# A nanobody against a Corynebacterium M23 metallopeptidase

The starting design was a 125-residue nanobody, modelled against one face of an M23 family metallopeptidase from Corynebacterium. Every structure here, and every gain, loss or tie, was computed rather than measured.

Target sequence: MDPTTGKDYATHVTRPADIPKRNWLPGHRGVDLYLQPGAPVLAAEAGTVAFVGNVAGTPIVSVDHAPSARFPEGIRTTYQPVRASVTVGDEVAEGQVIGVLARATSRFAGEHDGLHWGAKTGPDTYIDPLTLLEPPKIRLKPVERAARVRR

Starting nanobody: QVQLVESGGGVVQPGRSLRLSCAASGSISGLIQEGWYRQAPGKQRELVASILISLGRTNYADSVKGRFTISRDNSKNTMYLQMNSLKPEDTAVYYCYAAVLKEDDDGDYYLDYYWGQGTQVTVSS

Here is the predicted structure of the unmutated complex.
């Protein structure tokens, strides 16, 4: 699920992923989603809390998820800047609150707008976390106000 | 500064229903989430159900989906857990909780958790 809204689709992407082909190249190893400081952050999927701490002054939470057909070695999701309400080793449900969005520091101001959400399939291997969600329904034209009465 | 009072626990036969209540008093300013955890003897505490106040989003453990319903009466500041089709495996102490948004001395946000005393639910023939 989208960790800001709990929807099965992304609702407000502020900065898309730009995952470099080489680990030393610049890019964006996750997606930024709109969220206000103090708002709750949700676990995108059920798992076990793998990391809680500060990295270069940024508070981070990571959750390890069980192996699946798509990810036979499992996957780790990351959430920053997040003031955790969980501790390492906690089991969390999909959509469970894992913390609140911290205020951006001046060191990271402008790099991550809202919540930075990442997905790792290995130590140096990243994927676009939006690929973990349902594709959005394609509505490129105005939708008629056709939902008039329940059927 | 938030006080939680639970009620509605008891002993029931399998297949019956119970309704748990959690009344909150004191300052509820900054309330983000309320919910229920349970702990059975010899087991880890587990989340049963929660409601995220701002979004109205409910969340349930897989083991209770379709049987339990969480709801909130904002006028009474009271949260409910309707437990239907109870099974022996639902036997546990049930704890309500509230997560409240706070600021620390540096102005950083965090969640502060308040817990009820727990109420025993026993499902046996």
């Amino acid at each position: 699920m989208d960790p800001t809204t709990g929807k099965d689709y992304a609702t407000h992407v502020t900065r898309p992923a730009d995952i470099p082909k080489r680990n030393w190249l610049p890019g964006h190893r996750g997606v930024d989603l709109y969220l206000q400081p103090g708002a709750p952050v949700l676990a995108a999927e059920a798992g076990t809390v793998a990391f809680v701490g500060n990295v270069a002054g940024t508070p981070i939470v990571s959750v390890d998820h069980a192996p699946s057909a798509r990810f036979p070695e499992g996957i780790r999701t990351t959430y920053q800047p997040v003031r955790a309400s969980v501790t390492v080793g906690d089991e969390v449900a999909e959509g469970q609150v894992i913390g609140v969005l911290a205020r951006a520091t001046s060191r990271f101001a402008g790099e991550h707008d809202g919540l930075h959400w990442g997905a790792k399939t290995g130590p140096d291997t990243y994927i676009d976390p939006l690929t973990l969600l349902e594709p959005p329904k394609i509505r490129l034209k105005p939708v008629e106000r056709a939902a008039r009465v329940r059927r | 500064q938030v006080q939680l009072v639970e009620s509605g626990g008891g002993v029931v036969q399998p297949g019956r229903s119970l309704r748990l209540s959690c009344a909150a008093s004191g300052s509820i300013s900054g309330l983000i989430q309320e919910g229920w955890y349970r702990q059975a003897p010899g087991k880890q505490r587990e989340l049963v159900a929660s409601i995220l106040i701002s979004l109205g989003r409910t969340n349930y453990a897989d083991s209770v989906k379709g049987r339990f319903t969480i709801s909130r009466d904002n006028s009474k500041n009271t949260m409910y857990l309707q437990m239907n089709s109870l099974k022996p495996e639902d036997t546990a102490v049930y704890y309500c909780y509230a997560a409240v948004l706070k600021e620390d001395d540096d102005g950083d946000y965090y969640l502060d958790y308040y817990w009820g005393q727990g109420t025993q639910v026993t499902v046996s023939s």

Residues are numbered sequentially along each chain, without an antibody numbering scheme.

The nanobody's CDR3 lay across the target's Pro37, Gly38, Ser85 and Val100, with its Glu103 and Asp104 forming salt bridges to target Arg103 and Arg83, respectively. CDR1 and CDR2 covered a hydrophobic patch of target Pro40, Leu42 and Val97, and CDR2 also reached the target's N-terminus. The framework's Tyr37 and Leu47 met target Gln96. This design was the first lead.

## Round 1: Gly107→Tyr and Asp108→Leu

In CDR3, Gly107 made a backbone hydrogen bond to target Arg103, while Asp108 only grazed target Arg83. The double mutant was probably a far worse binder than the current lead, by prediction.

It had no reliable pose. The loop may have needed glycine's flexibility, or lost a useful negative charge near the arginines, but the two effects could not be separated.

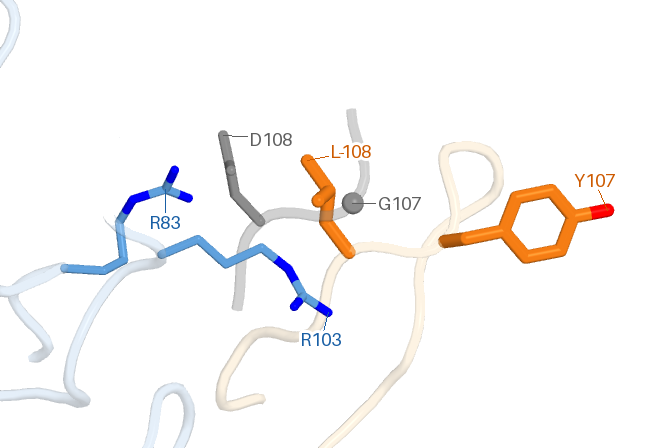
Gly107→Tyr and Asp108→Leu overlaid on the earlier pose near target Arg83 and Arg103, with old side chains gray, new ones orange and target residues blue. Here and below, any dashes link polar atoms that lie close in one sampled model; the discussion ignores those that don't recur across predictions.

## Round 2: Tyr109→Ile

Tyr109, also in CDR3, rested against target Pro37, Gly38 and Arg103 and hydrogen-bonded to that arginine. Predicted affinity declined steeply from the current lead.

The model no longer placed the nanobody with confidence. Isoleucine is hydrophobic, but it lacks both the flat ring and the hydroxyl that presumably suited this surface.

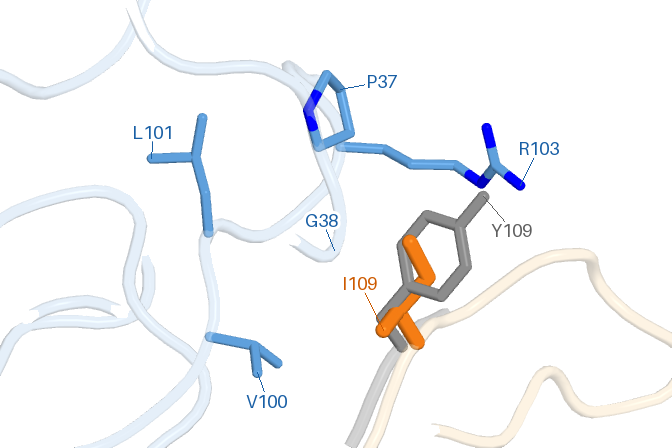
Tyr109→Ile overlaid on the earlier pose, with target Pro37, Gly38 and Arg103.

## Round 3: Tyr109→Gln

Here a polar amide replaced the same tyrosine over target Pro37, Gly38 and Arg103. Against the current lead, this variant was predicted to bind much more weakly.

Its pose was again uncertain. Glutamine can hydrogen-bond, so that ability alone was apparently no substitute for the ring.

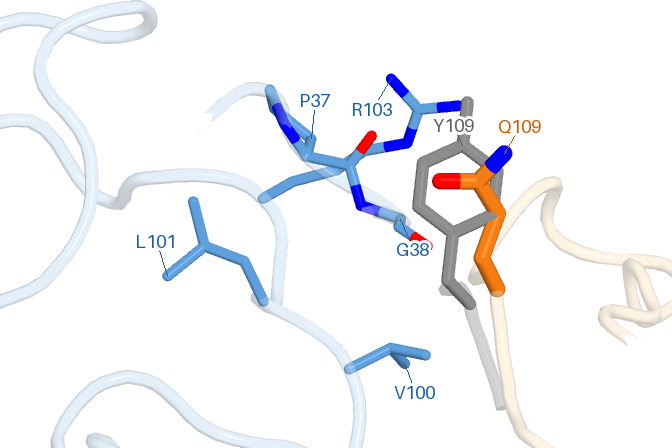
Tyr109→Gln, with target Pro37, Gly38 and Arg103.

## Round 4: Tyr109→Gly

This mutation removed the side chain that lay on those three target residues altogether. Honestly, the modelled mutant looked like a big step backward.

No dependable pose emerged. Had isoleucine and glutamine merely clashed, glycine might have relieved the problem, so the tyrosine was probably contributing something of its own.

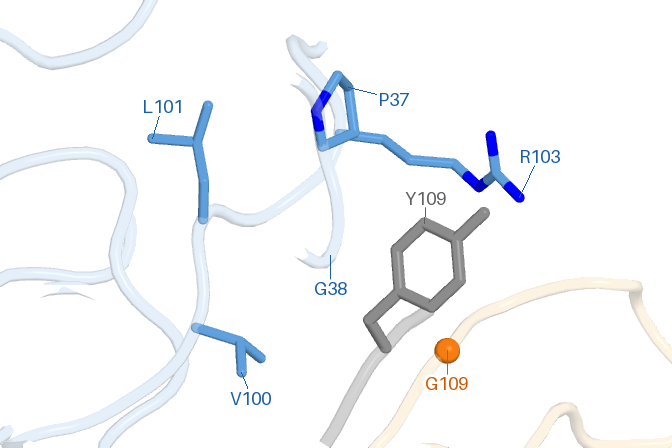
Tyr109→Gly overlaid on the earlier pose, with target Pro37, Gly38 and Arg103.

## Round 5: Leu52→Tyr

In CDR2, Leu52 nestled against target Pro40 and Leu42. With tyrosine there, computed binding came out far weaker than for the current lead.

The complex could not be modelled convincingly. A long, rigid ring with a polar tip was probably too much for this small hydrophobic site.

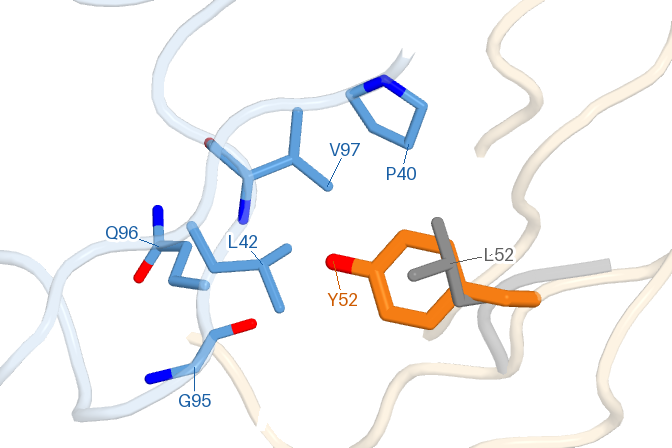
Leu52→Tyr overlaid on the earlier pose, with target Pro40, Leu42 and Val97.

## Round 6: Tyr113→Gly

Tyr113, late in CDR3, lay against target Ser85 and hydrogen-bonded to it. The prediction marked this as probably a neutral change, and the lead stayed as it was.

Gly113 made no persistent target contact, so the tyrosine's interactions were apparently dispensable. A hydrogen bond to an exposed serine may gain little over one to water.

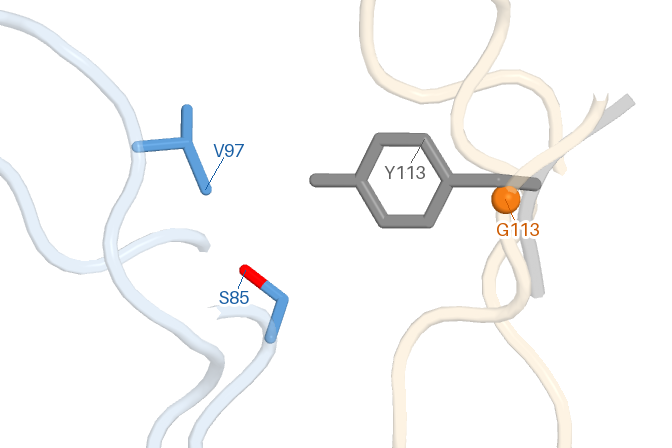
Tyr113→Gly, with target Ser85 and Val97.

## Round 7: Leu52→Met and Tyr109→Val

These mutations replaced CDR2's contact with target Pro40 and Leu42 and CDR3's contact with target Pro37, Gly38 and Arg103. Expected affinity fell far below that of the current lead.

There was no trustworthy pose. Judging from the earlier rounds, losing Tyr109 could have been enough, which left the effect of methionine unknown.

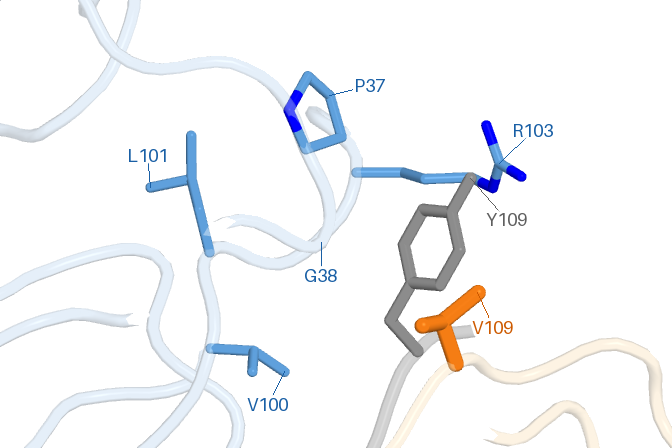
Tyr109→Val overlaid on the earlier pose, with target Pro37, Gly38 and Arg103.

## Round 8: Gly107→Tyr and Asp108→Lys

Tyrosine again replaced the CDR3 glycine whose backbone bonded to target Arg103, while lysine replaced the aspartate brushing target Arg83. Set beside the current lead, the variant was predicted to bind far less tightly.

Its placement was unreliable. Lysine could have been repelled by the arginines, but rounds 1 and 8 both introduced Tyr107 and removed Asp108, and either shared change might have been responsible.

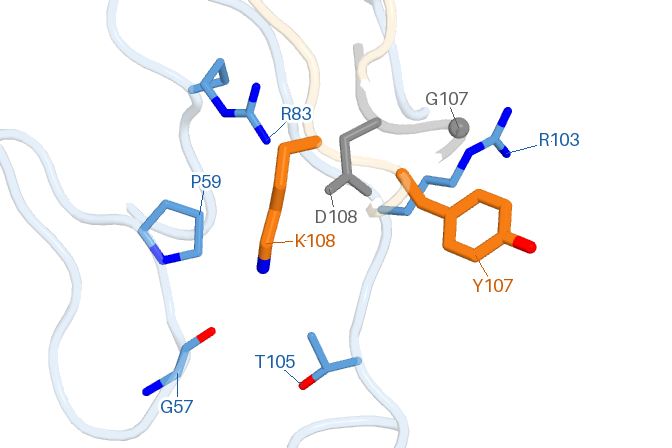
Gly107→Tyr and Asp108→Lys overlaid on the earlier pose, with target Pro59, Arg83 and Arg103.

## Round 9: Val100→Ile and Asp112→Lys

Neither the nanobody's Val100 nor its Asp112, both in CDR3, touched the target consistently. In the model, the double mutant looked like an improvement, and it became the current lead.

The new side chains also stayed off the target, so contacts did not explain the gain. An effect on the loop's shape was possible, but neither mutation could be credited alone.

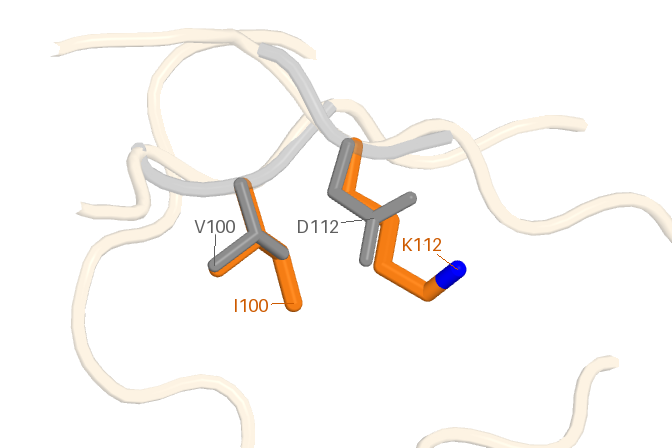
Val100→Ile and Asp112→Lys, with no target residue close enough to draw.

## Round 10: Gly107→Asp and Lys112→Asp

Aspartate replaced the CDR3 glycine bonded to target Arg103, and position 112, clear of the target, returned to its original residue. With this pair, predicted binding came out weaker than for the current lead, which was kept.

Asp107 retained the backbone hydrogen bond but formed no salt bridge, and Asp112 made no lasting contact. The cost could have come from stiffening the loop, giving up Lys112, or both.

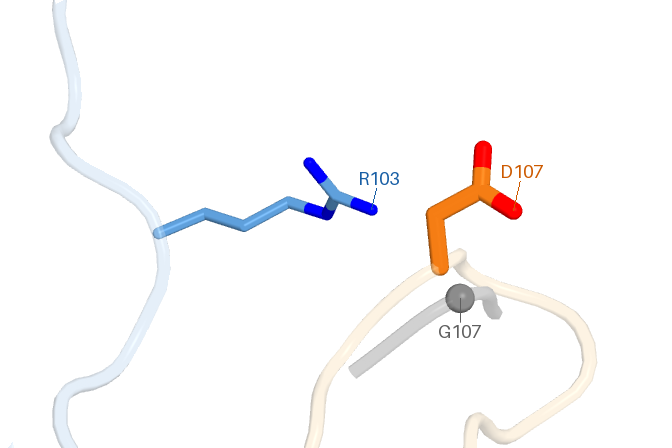
Gly107→Asp, with target Arg103.

## Round 11: Leu52→Ile

An isomer replaced the CDR2 leucine on target Pro40 and Leu42. The computed verdict was that this was probably a better binder, and it took over as lead.

Ile52 kept both contacts and added target Val97. Branching nearer the backbone likely filled the patch more snugly, without the bulk that tyrosine had brought.

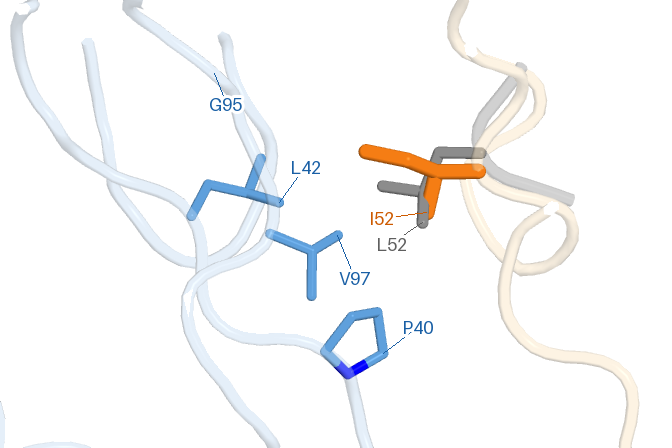
Leu52→Ile, with target Pro40, Leu42 and Val97.

## Round 12: Gln33→Asp

In CDR1, Gln33 leaned on target Val97. Predicted affinity improved over the current lead, and the mutation was carried forward.

Asp33 still touched that valine, while the nanobody's Asn59 moved its hydrogen bond from the backbone of target Glu94 to that of Gly95. Charge offers no obvious benefit against valine, so the shorter side chain may have let the surfaces settle differently.

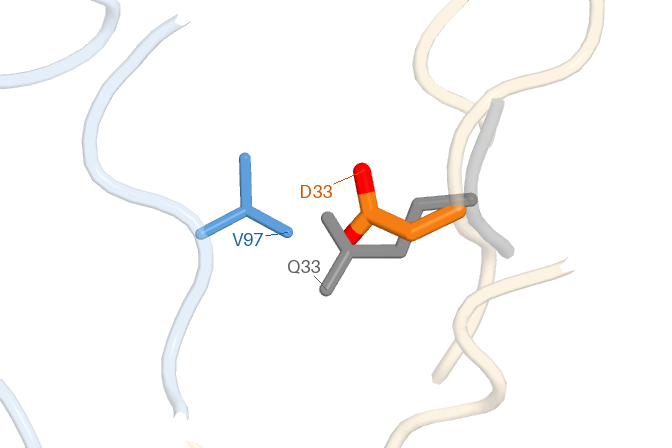
Gln33→Asp, with target Val97.

## Round 13: Ile28→Leu and Gly30→Asn

Ile28 and Gly30 lay in a stretch of CDR1 with no stable target contact. This variant and the current lead were predicted to bind about equally, so neither mutation was kept.

Leu28 and Asn30 likewise stayed clear, which probably explained the tie.

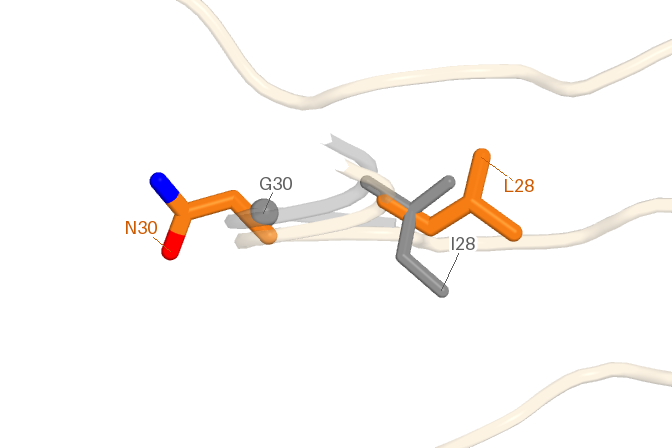
Ile28→Leu and Gly30→Asn, with no target residue close enough to draw.

## Round 14: Ser29→Asp

Ser29 sat in the same stretch of CDR1, away from the target. Honestly, the predicted effect looked like a wash, and the lead was unchanged.

Asp29 found no target partner, so its charge presumably had little to act on.

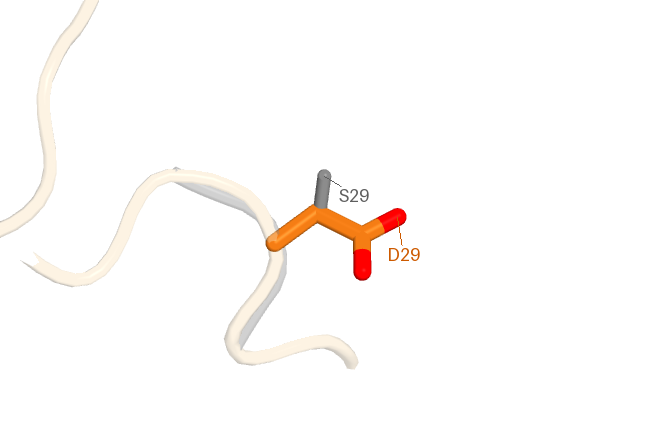
Ser29→Asp, with no target residue close enough to draw.

## Round 15: Gly56→Asp

Gly56 made no regular target contact, though it lay between CDR2's Leu55 and Arg57, which met the target's N-terminal segment. With aspartate, modelled binding came out about equal to the current lead, which stayed in place.

Asp56 remained off the target. Neighbouring Leu55 picked up a contact with target Leu42, evidently too little to matter.

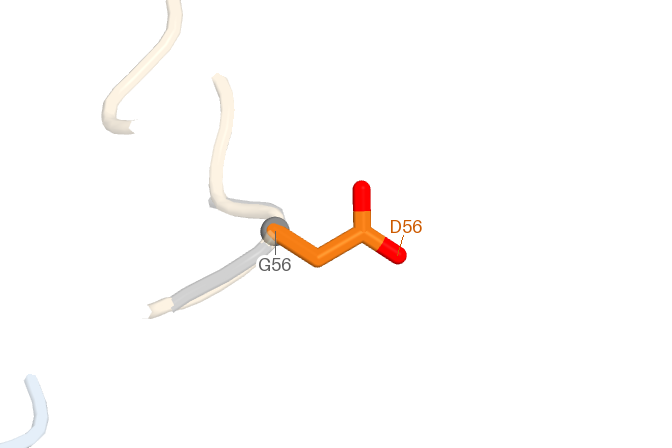
Gly56→Asp, with no target residue close enough to draw.

## Round 16: Ser29→Asp and Glu34→Met

Neither of these CDR1 residues had a steady hold on the target. By prediction the pair was probably neutral, and it was not adopted.

Neither replacement engaged the target. Since Ser29→Asp had made little difference alone, Glu34→Met probably did little as well.

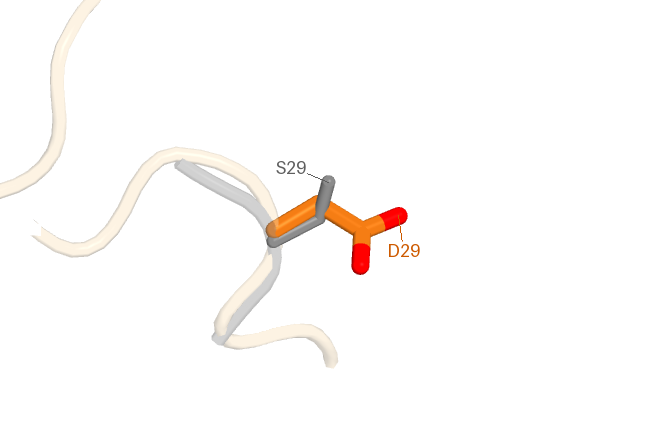
Ser29→Asp, with no target residue close enough to draw.

## The final design

The best design was the round 12 lead, carrying Gln33→Asp, Leu52→Ile, Val100→Ile and Asp112→Lys.

Final nanobody: QVQLVESGGGVVQPGRSLRLSCAASGSISGLIDEGWYRQAPGKQRELVASIIISLGRTNYADSVKGRFTISRDNSKNTMYLQMNSLKPEDTAVYYCYAAILKEDDDGDYYLKYYWGQGTQVTVSS

It was predicted to bind far better than the start, with a confidently modelled interface. Framework Gln44 also now lay against target Glu91 and hydrogen-bonded to the backbones of target Gly89 and Glu91, contacts that could not be traced to any one mutation.

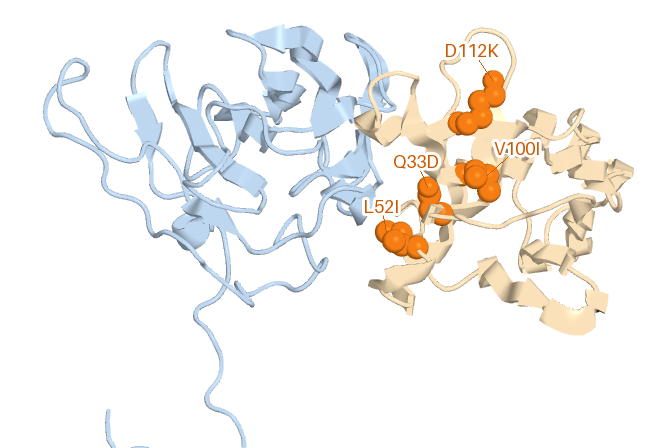
The final complex, with the target pale blue, the nanobody pale orange and side chains that differ from the start as orange spheres.

## What this target wants

The predictions favored tyrosine at nanobody position 109, covering target Pro37 and Gly38 and hydrogen-bonding to Arg103; every variant lacking it lost its reliable pose. At nanobody position 52 they favored a compact aliphatic side chain, with isoleucine spanning target Pro40, Leu42 and Val97. On that valine, the nanobody's Asp33 did better than glutamine. Its Ile100 and Lys112 helped as a pair, without steady target contact.

The nanobody's Glu103 and Asp104 kept their salt bridges to the target's arginines, though their worth was never tested. Its Tyr113 was expendable, and the mutations at positions 28 to 30, 34 and 56 changed little. The models argued against replacing Tyr109, putting a bulky ring at 52, or changing Gly107 and Asp108 together.